Student: The target is the DNA repair protein RadC from Cohnella: MLKINHCIPKRVDVVKVKLVREKSFLSLQNVGSPEEAHQLLRKFIQFELDREYFLLLCLDTKNRPTTIQVIAVGTLDSVLIHPREVYKTAILANAASIICAHCHPSGDPEPSPEDLKITRRLMRTGTIIGISLLDHLILGTDNNYISFKETGLMELQNPPNSGK

The starting minibinder is: MSREEYEERLRRAIESGDAAEVARVLREMAEDLRLKSVAVSMLRKNGTVRTLRFFKMGNVETVAANILRRAKEATEVYKIRYR

Structure prediction before any mutation:
Amino acid sequence: MLKINHCIPKRVDVVKVKLVREKSFLSLQNVGSPEEAHQLLRKFIQFELDREYFLLLCLDTKNRPTTIQVIAVGTLDSVLIHPREVYKTAILANAASIICAHCHPSGDPEPSPEDLKITRRLMRTGTIIGISLLDHLILGTDNNYISFKETGLMELQNPPNSGK
Amino acid sequence: MSREEYEERLRRAIESGDAAEVARVLREMAEDLRLKSVAVSMLRKNGTVRTLRFFKMGNVETVAANILRRAKEATEVYKIRYR
Repeated sequence: MLKINHCIPKRVDVVKVKLVREKSFLSLQNVGSPEEAHQLLRKFIQFELDREYFLLLCLDTKNRPTTIQVIAVGTLDSVLIHPREVYKTAILANAASIICAHCHPSGDPEPSPEDLKITRRLMRTGTIIGISLLDHLILGTDNNYISFKETGLMELQNPPNSGK
Repeated sequence: MSREEYEERLRRAIESGDAAEVARVLREMAEDLRLKSVAVSMLRKNGTVRTLRFFKMGNVETVAANILRRAKEATEVYKIRYR
């Protein structure tokens, strides 16, 4: 007897998801300021200014660092740094908030248009997911850095009304 | 107003702790002179220089408050730069 069946069975995997610890180090310091975030990130990464690193720092509800991940190495763009890659680690780490950072090959920490774009995307995503992006740091040479929070770039300025 | 006149006005606003005037000068300066950013470098009490930048697209009130906070830790405004 020929039975007509238009369905081909598909494999359905049953999975679990977890972070895998690569290494650890001790920190005695809360991250309560851009300078403290910068110091922690400099200590974590032995800085090679000839390439870009994009870093994720996860914080708990008391601003203690819990997880650091190198998200990408190389040229920064939206294809390499998608919000999904940042926030999957943040979610799995149970982060209350995050800080992102990267360095420029030039050593000049001035934000590029691409830096602004990814920051806005990460801010919007964080609002939806409930894990706030507190800051984005751009690391330069000679211990220089730019903080988006400190420089007002987290809060873009609209033109004022000029009714005078 | 010239770059030098804006710079002097900005120095006075920082020294007097007038956050509203700092914000006003930074905004007017960037718009009038078509600048992307204004950097304020301050000599800290420990002998190091700390630079804080206002970017035209950023929130000027936030930067002004942060400049004044840093100025309390500083001995002087060391340098003002433009781009």

Tutor: All the structures and outcomes here are computed predictions, untested by experiment.

Student: The starting binder has no reliable pose to show what R53, F55 or T62 touch. Is R53->Y + F55->L + T62->V likely to make it stickier toward the target?

Tutor: No, likely less sticky. This variant has no reliable pose either, so contacts cannot explain the drop. The start remains our baseline.

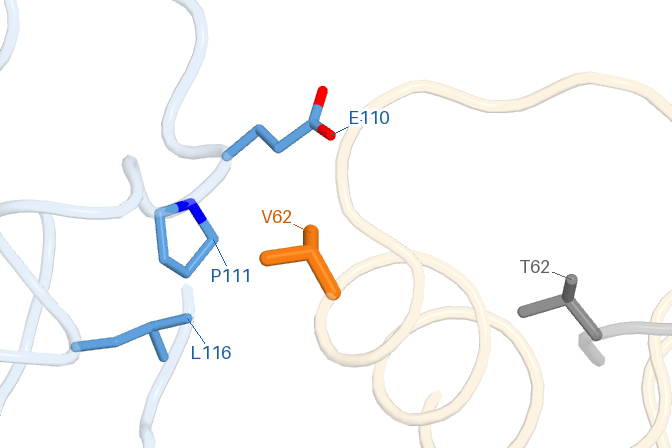
T62->V near target E110, P111 and L116, with the old binder laid onto the new pose, the old side chain gray, the new orange and target residues blue. Each close-up shows one of several predicted models, with close polar atoms joined by dashes; the discussion ignores those that don't recur across predictions.

Student: From that same unplaced start, any binding benefit from T51->K + R53->Y + F55->L + V63->A?

Tutor: Yes, a predicted benefit, and this becomes the baseline. On the binder's second strand, K51 meets target N144, Y53 lies against target P109 and I146, and L55 nestles among target E110, P111, I146 and T151. In its third helix, A63 grazes target E150. Covering the nonpolar prolines and isoleucine plausibly helps, though no single swap can take the credit.

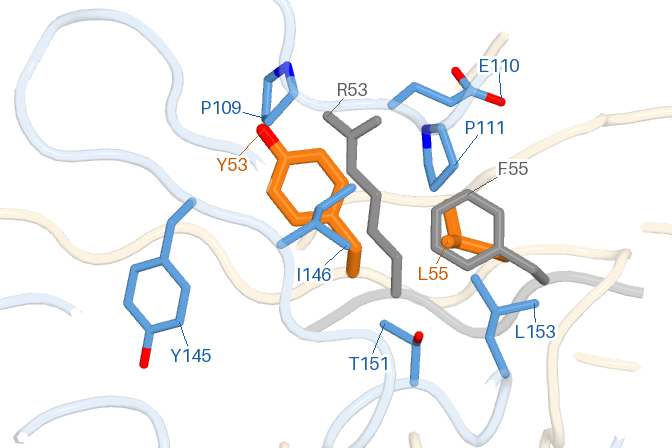
F55->L + R53->Y beside target P109, P111 and I146.

Student: Binder S37 grazes target E110, binder R44 forms a salt bridge with target E35, and binder L55 covers the patch around target I146. I'm curious whether S37->R + R44->Y + L55->P holds the target more firmly than the baseline does.

Tutor: No, far less firmly, by prediction, and with no dependable pose. Proline lacks a backbone NH and may disrupt the strand, while tyrosine cannot replace arginine's charge.

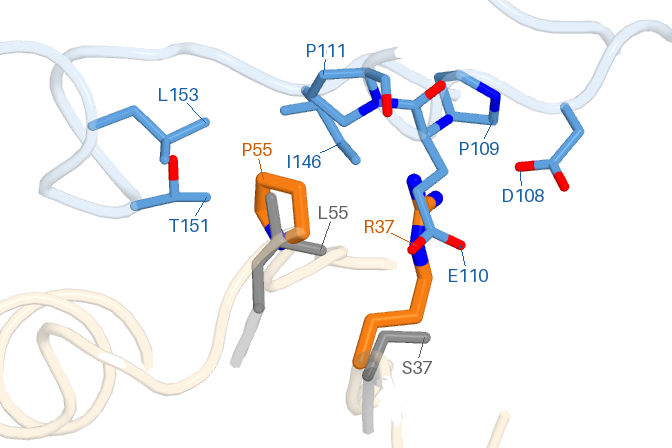
L55->P + S37->R laid onto the earlier pose, near target E110, P111 and I146.

Student: Binder T62 touches target G152 and hydrogen-bonds to target E155. Is T62->V alone likely to make the binder stickier?

Tutor: Yes, likely stickier, so it joins the baseline. Valine keeps the G152 contact and gives up the hydrogen bond. With a methyl replacing a hydroxyl, this suggests that compact nonpolar packing is worth more in this pose.

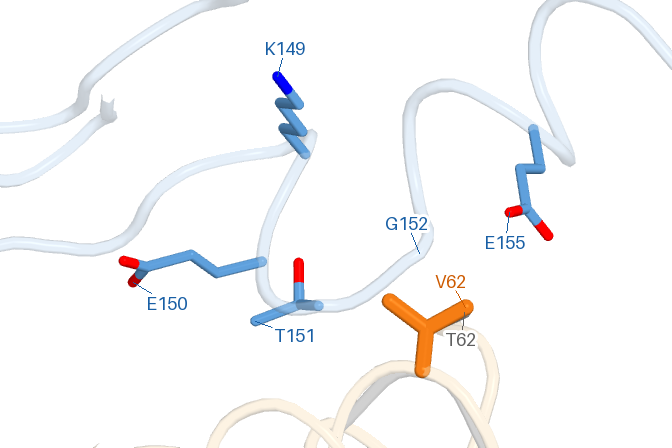
T62->V beside target T151, G152 and E155.

Student: Binder R50 engages target Y145 and E150, binder Y53 and L55 share target I146, and the binder's loop residue M57 touches target L116. Any benefit from R50->L + Y53->L + L55->F + M57->Q?

Tutor: None. It's a large predicted liability, leaving no trustworthy pose. Removing a salt bridge while reshaping the central packing may be too disruptive.

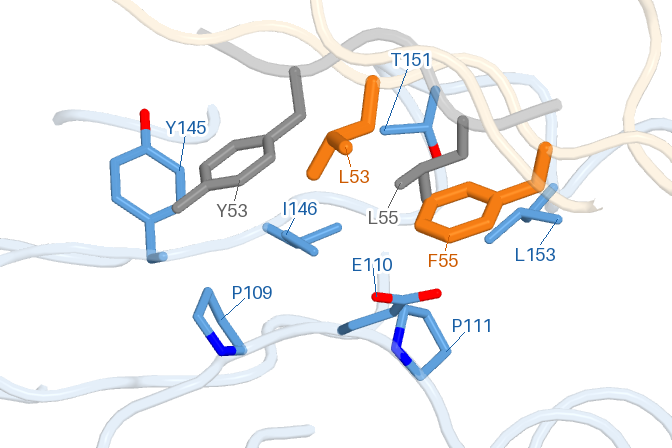
L55->F + Y53->L near target P109, P111 and I146.

Student: V77, on the binder's third strand, makes no lasting target contact. Does V77->I leave the target bound more firmly?

Tutor: No, about as firmly in the predictions. Isoleucine makes no lasting contact either, which probably explains it. The baseline keeps valine.

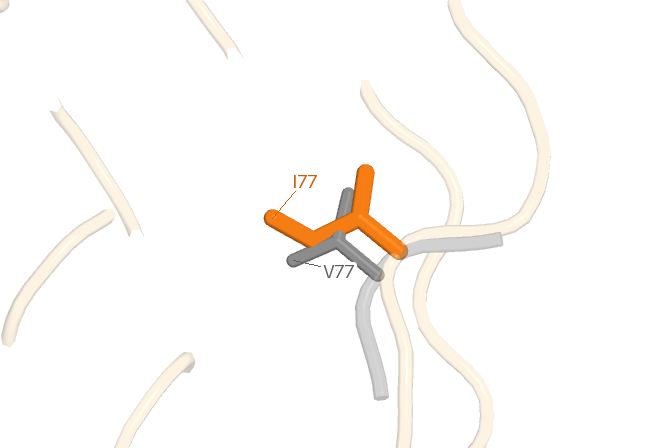
V77->I, with no target residue close enough to draw.

Student: Binder G58 brushes target T151 and L153, binder V62 touches target G152, and binder R70 pairs with target E35 and E150. Is G58->T + V62->N + R70->Y likely to be stickier?

Tutor: No, likely far less sticky, with no reliable placement. Threonine may crowd the loop, asparagine makes a packing position polar, and tyrosine removes a charge, but their effects cannot be separated.

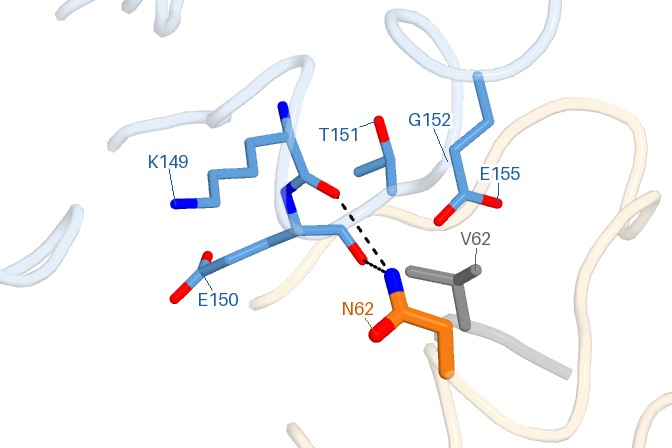
V62->N near target T151, G152 and E155.

Student: Binder R50 bonds with target Y145 and E150, while binder K51 and M57 touch target N144 and L116, respectively. Any benefit from R50->I + K51->Q + M57->P?

Tutor: None. It's a major computed liability, and the pose becomes uncertain. Losing positive charge near an acidic surface could hurt, as could constraining the loop with proline.

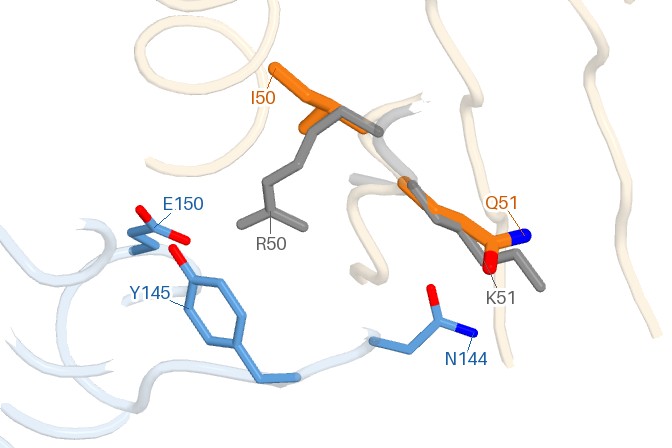
R50->I + K51->Q laid onto the earlier pose, near target N144, Y145 and E150.

Student: Binder Y53 rests against target P109 and I146. I'm curious whether Y53->F gives a firmer hold.

Tutor: No, a much weaker predicted hold, without a dependable pose. Only the hydroxyl is removed, so it appears important, although the packing contacts don't reveal why.

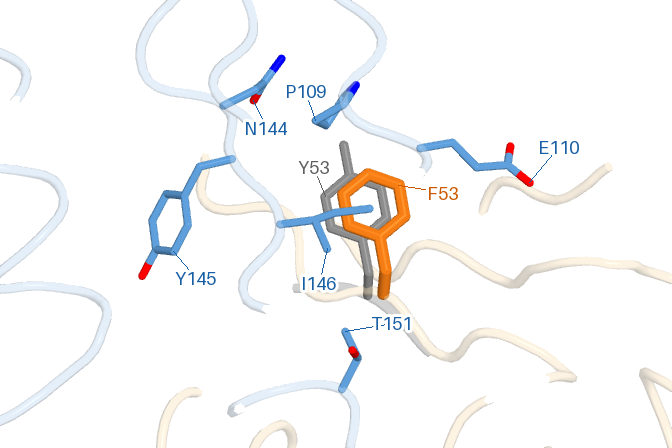
Y53->F near target P109, E110 and I146.

Student: Binder M57 touches target L116, while binder L35 and I67 have no steady target partners. Is L35->A + M57->E + I67->F likely to be stickier?

Tutor: Yes, likely far stickier, making it the baseline. E57 still touches L116, and A35 and F67 make no steady contact. New packing appears elsewhere: binder Y53, N59 and V62 meet target E110, E155 and T151, respectively. The swaps may jointly adjust how the binder sits.

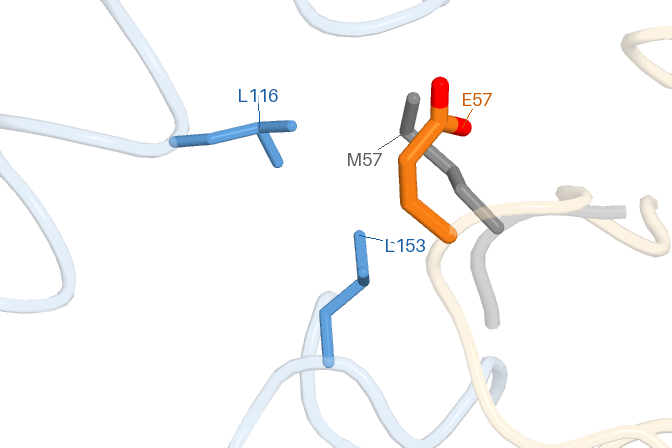
M57->E beside target L116 and L153.

Student: Binder Y53 now touches target P109, E110 and I146. Any benefit from Y53->F in this setting?

Tutor: None. Again it's a large predicted liability. The ring trades target P109 for P111. Binder R50 gains a hydrogen bond to the backbone of target Y145, but binder K51 loses target N144, and binder L55 loses target E110 and I146. The hydroxyl may help position the whole strand.

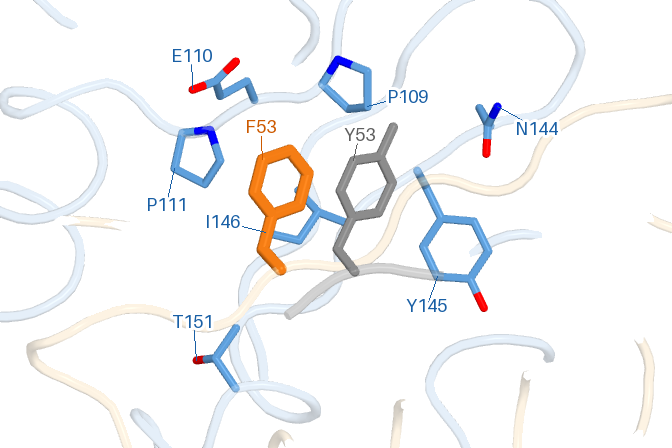
Y53->F among target P109, E110, P111 and I146.

Student: Binder K51 touches target N144, binder V62 lies against target E150, T151 and G152, and binder A63 grazes that same E150. Does K51->E + V62->Q + A63->V hold the target more firmly?

Tutor: No, far less firmly, as modelled. E51 makes a backbone hydrogen bond to target N144, Q62 hydrogen-bonds to target E155 and the G152 backbone, and V63 meets target T151. However, binder N59 stops packing against E155. The new polar bonds may not repay the cost of shedding water and disturbing the fit.

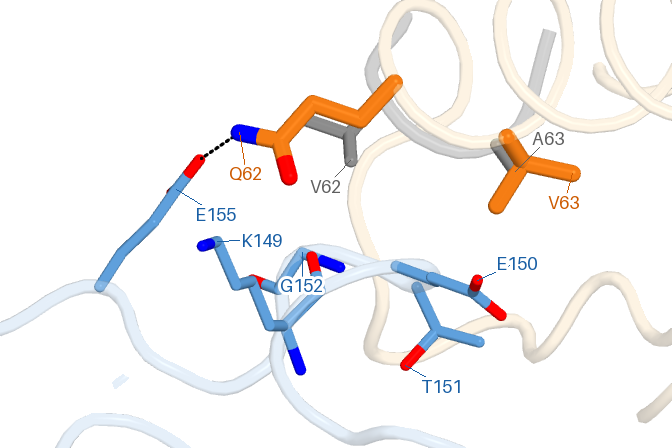
V62->Q + A63->V beside target T151, G152 and E155.

Student: Binder S37 hydrogen-bonds to target E110, binder Y53 covers target P109, E110 and I146, and binder R70 pairs with target E150. Is S37->K + Y53->T + R70->Y likely to be stickier?

Tutor: No, likely much less sticky, with no clear pose. Threonine probably cannot match tyrosine's reach, though the other swaps may contribute.

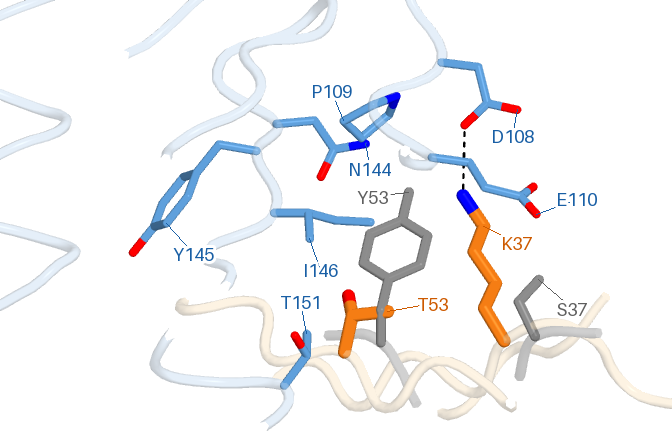
Y53->T + S37->K near target P109, E110 and I146.

Student: Binder N59 hydrogen-bonds to target E155 and, backbone to backbone, target T151. Binder K51 and N66 touch target N144 and E150, respectively. Any benefit from K51->Y + N59->Y + N66->H?

Tutor: None. A severe liability is predicted, and no convincing pose emerges. Bulky rings may fit poorly at these polar contacts.

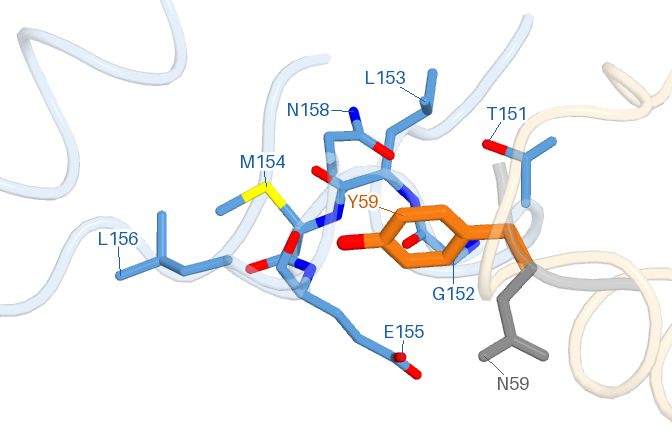
N59->Y laid onto the earlier pose, near target T151, G152 and E155.

Student: Binder L55 covers the target's I146 patch and binder E57 touches target L116. Salt bridges join binder R70 to target E150, and binder R83 to target D108 and E110. I'm curious whether L55->Q + E57->T + R70->M + R83->A binds more firmly.

Tutor: No, it's expected to bind far less firmly, and its placement is uncertain. Putting a polar amide on a largely nonpolar patch while removing salt bridges could explain that.

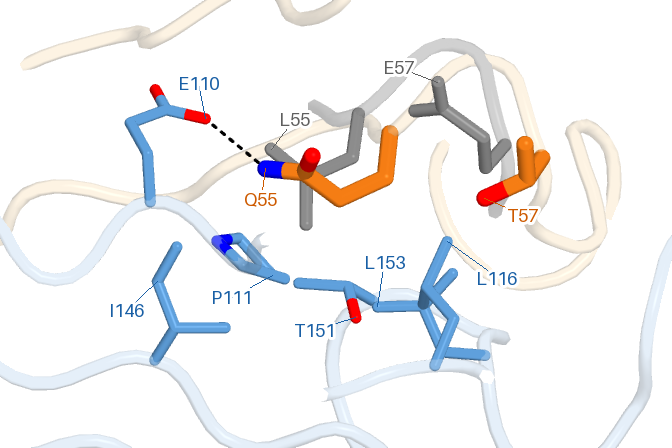
L55->Q + E57->T near target P111, L116 and I146.

Student: Binder R44 and R50 pair with target E35, with R50 also against target Y145. Binder E57 touches target L116, and binder V62 touches target E150 through G152. Is R44->N + R50->F + E57->D + V62->R likely to be stickier?

Tutor: No, likely far less sticky. N44 loses steady contact, and F50 and D57 only skim the target. Binder R62 gains a salt bridge to target E155, and binder R69 to target E35 and E150, but binder N59 loses its packing against E155. Salt bridges apparently aren't interchangeable here.

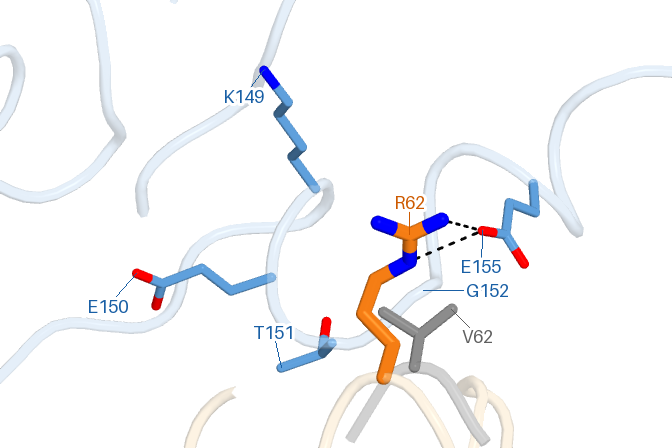
V62->R beside target E150, G152 and E155.

Student: Binder R70 pairs with target E150, while binder S16 and Y78 lack steady target contacts. Any benefit from S16->A + R70->E + Y78->V?

Tutor: Yes, a predicted benefit, and all three are kept. A16 and V78 make no steady contact, while E70 loses the salt bridge and sits near target E35, a like charge. Binder L55 gains target L153, and binder E57 loses target L116. These contacts don't readily explain the gain.

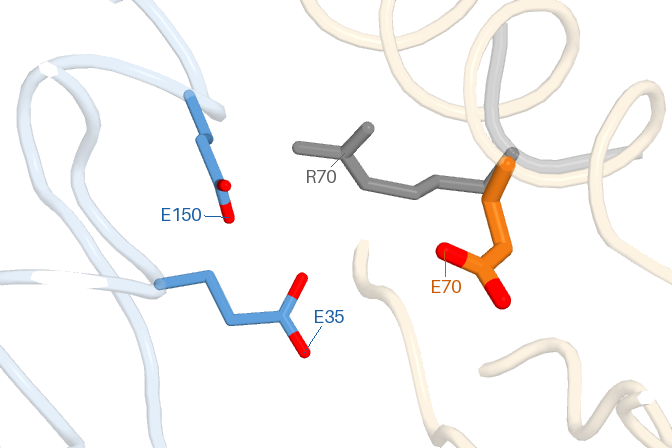
R70->E near target E35 and E150.

Student: Which design comes out best overall?

Tutor: That last variant, predicted to bind far better than the start: MSREEYEERLRRAIEAGDAAEVARVLREMAEDLRAKSVAVSMLRKNGTVRKLYFLKEGNVEVAAANFLREAKEATEVVKIRYR

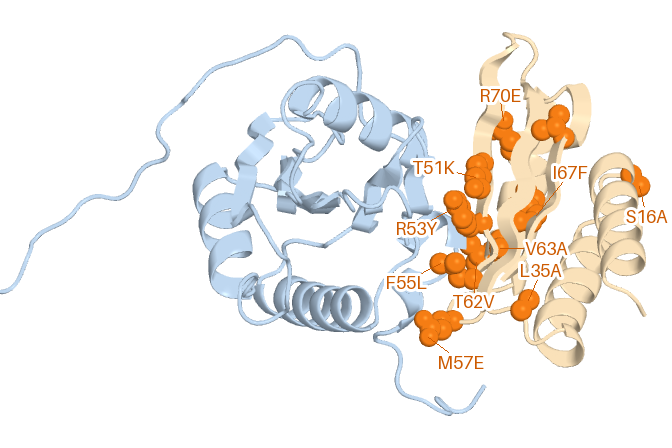
The final complex, with the target pale blue, the binder pale orange and side chains changed from the start as orange spheres.

Student: What does this target want from a binder?

Tutor: The predictions favor a strand carrying tyrosine at 53 and leucine at 55 over target P109, E110, P111 and I146, plus a compact valine at binder position 62 against target E150 through G152. Single swaps support Y53 and V62; the rest is inferred from contacts and grouped swaps.

Around that center, they favor binder arginines at 44, 50 and 83 facing the target's acidic E35, E150, D108 and E110. Polar binder residues complete the rim: S37 at target E110, K51 at target N144, N59 at target T151 and E155, and N66 at target E150. The salt bridge from binder position 70 appears dispensable.

On the binder, the predictions argue against replacing Y53, even with phenylalanine, and more tentatively against proline at 55 or 57, larger polar side chains at 62, a bulky ring at 59, and stripping away the rim arginines.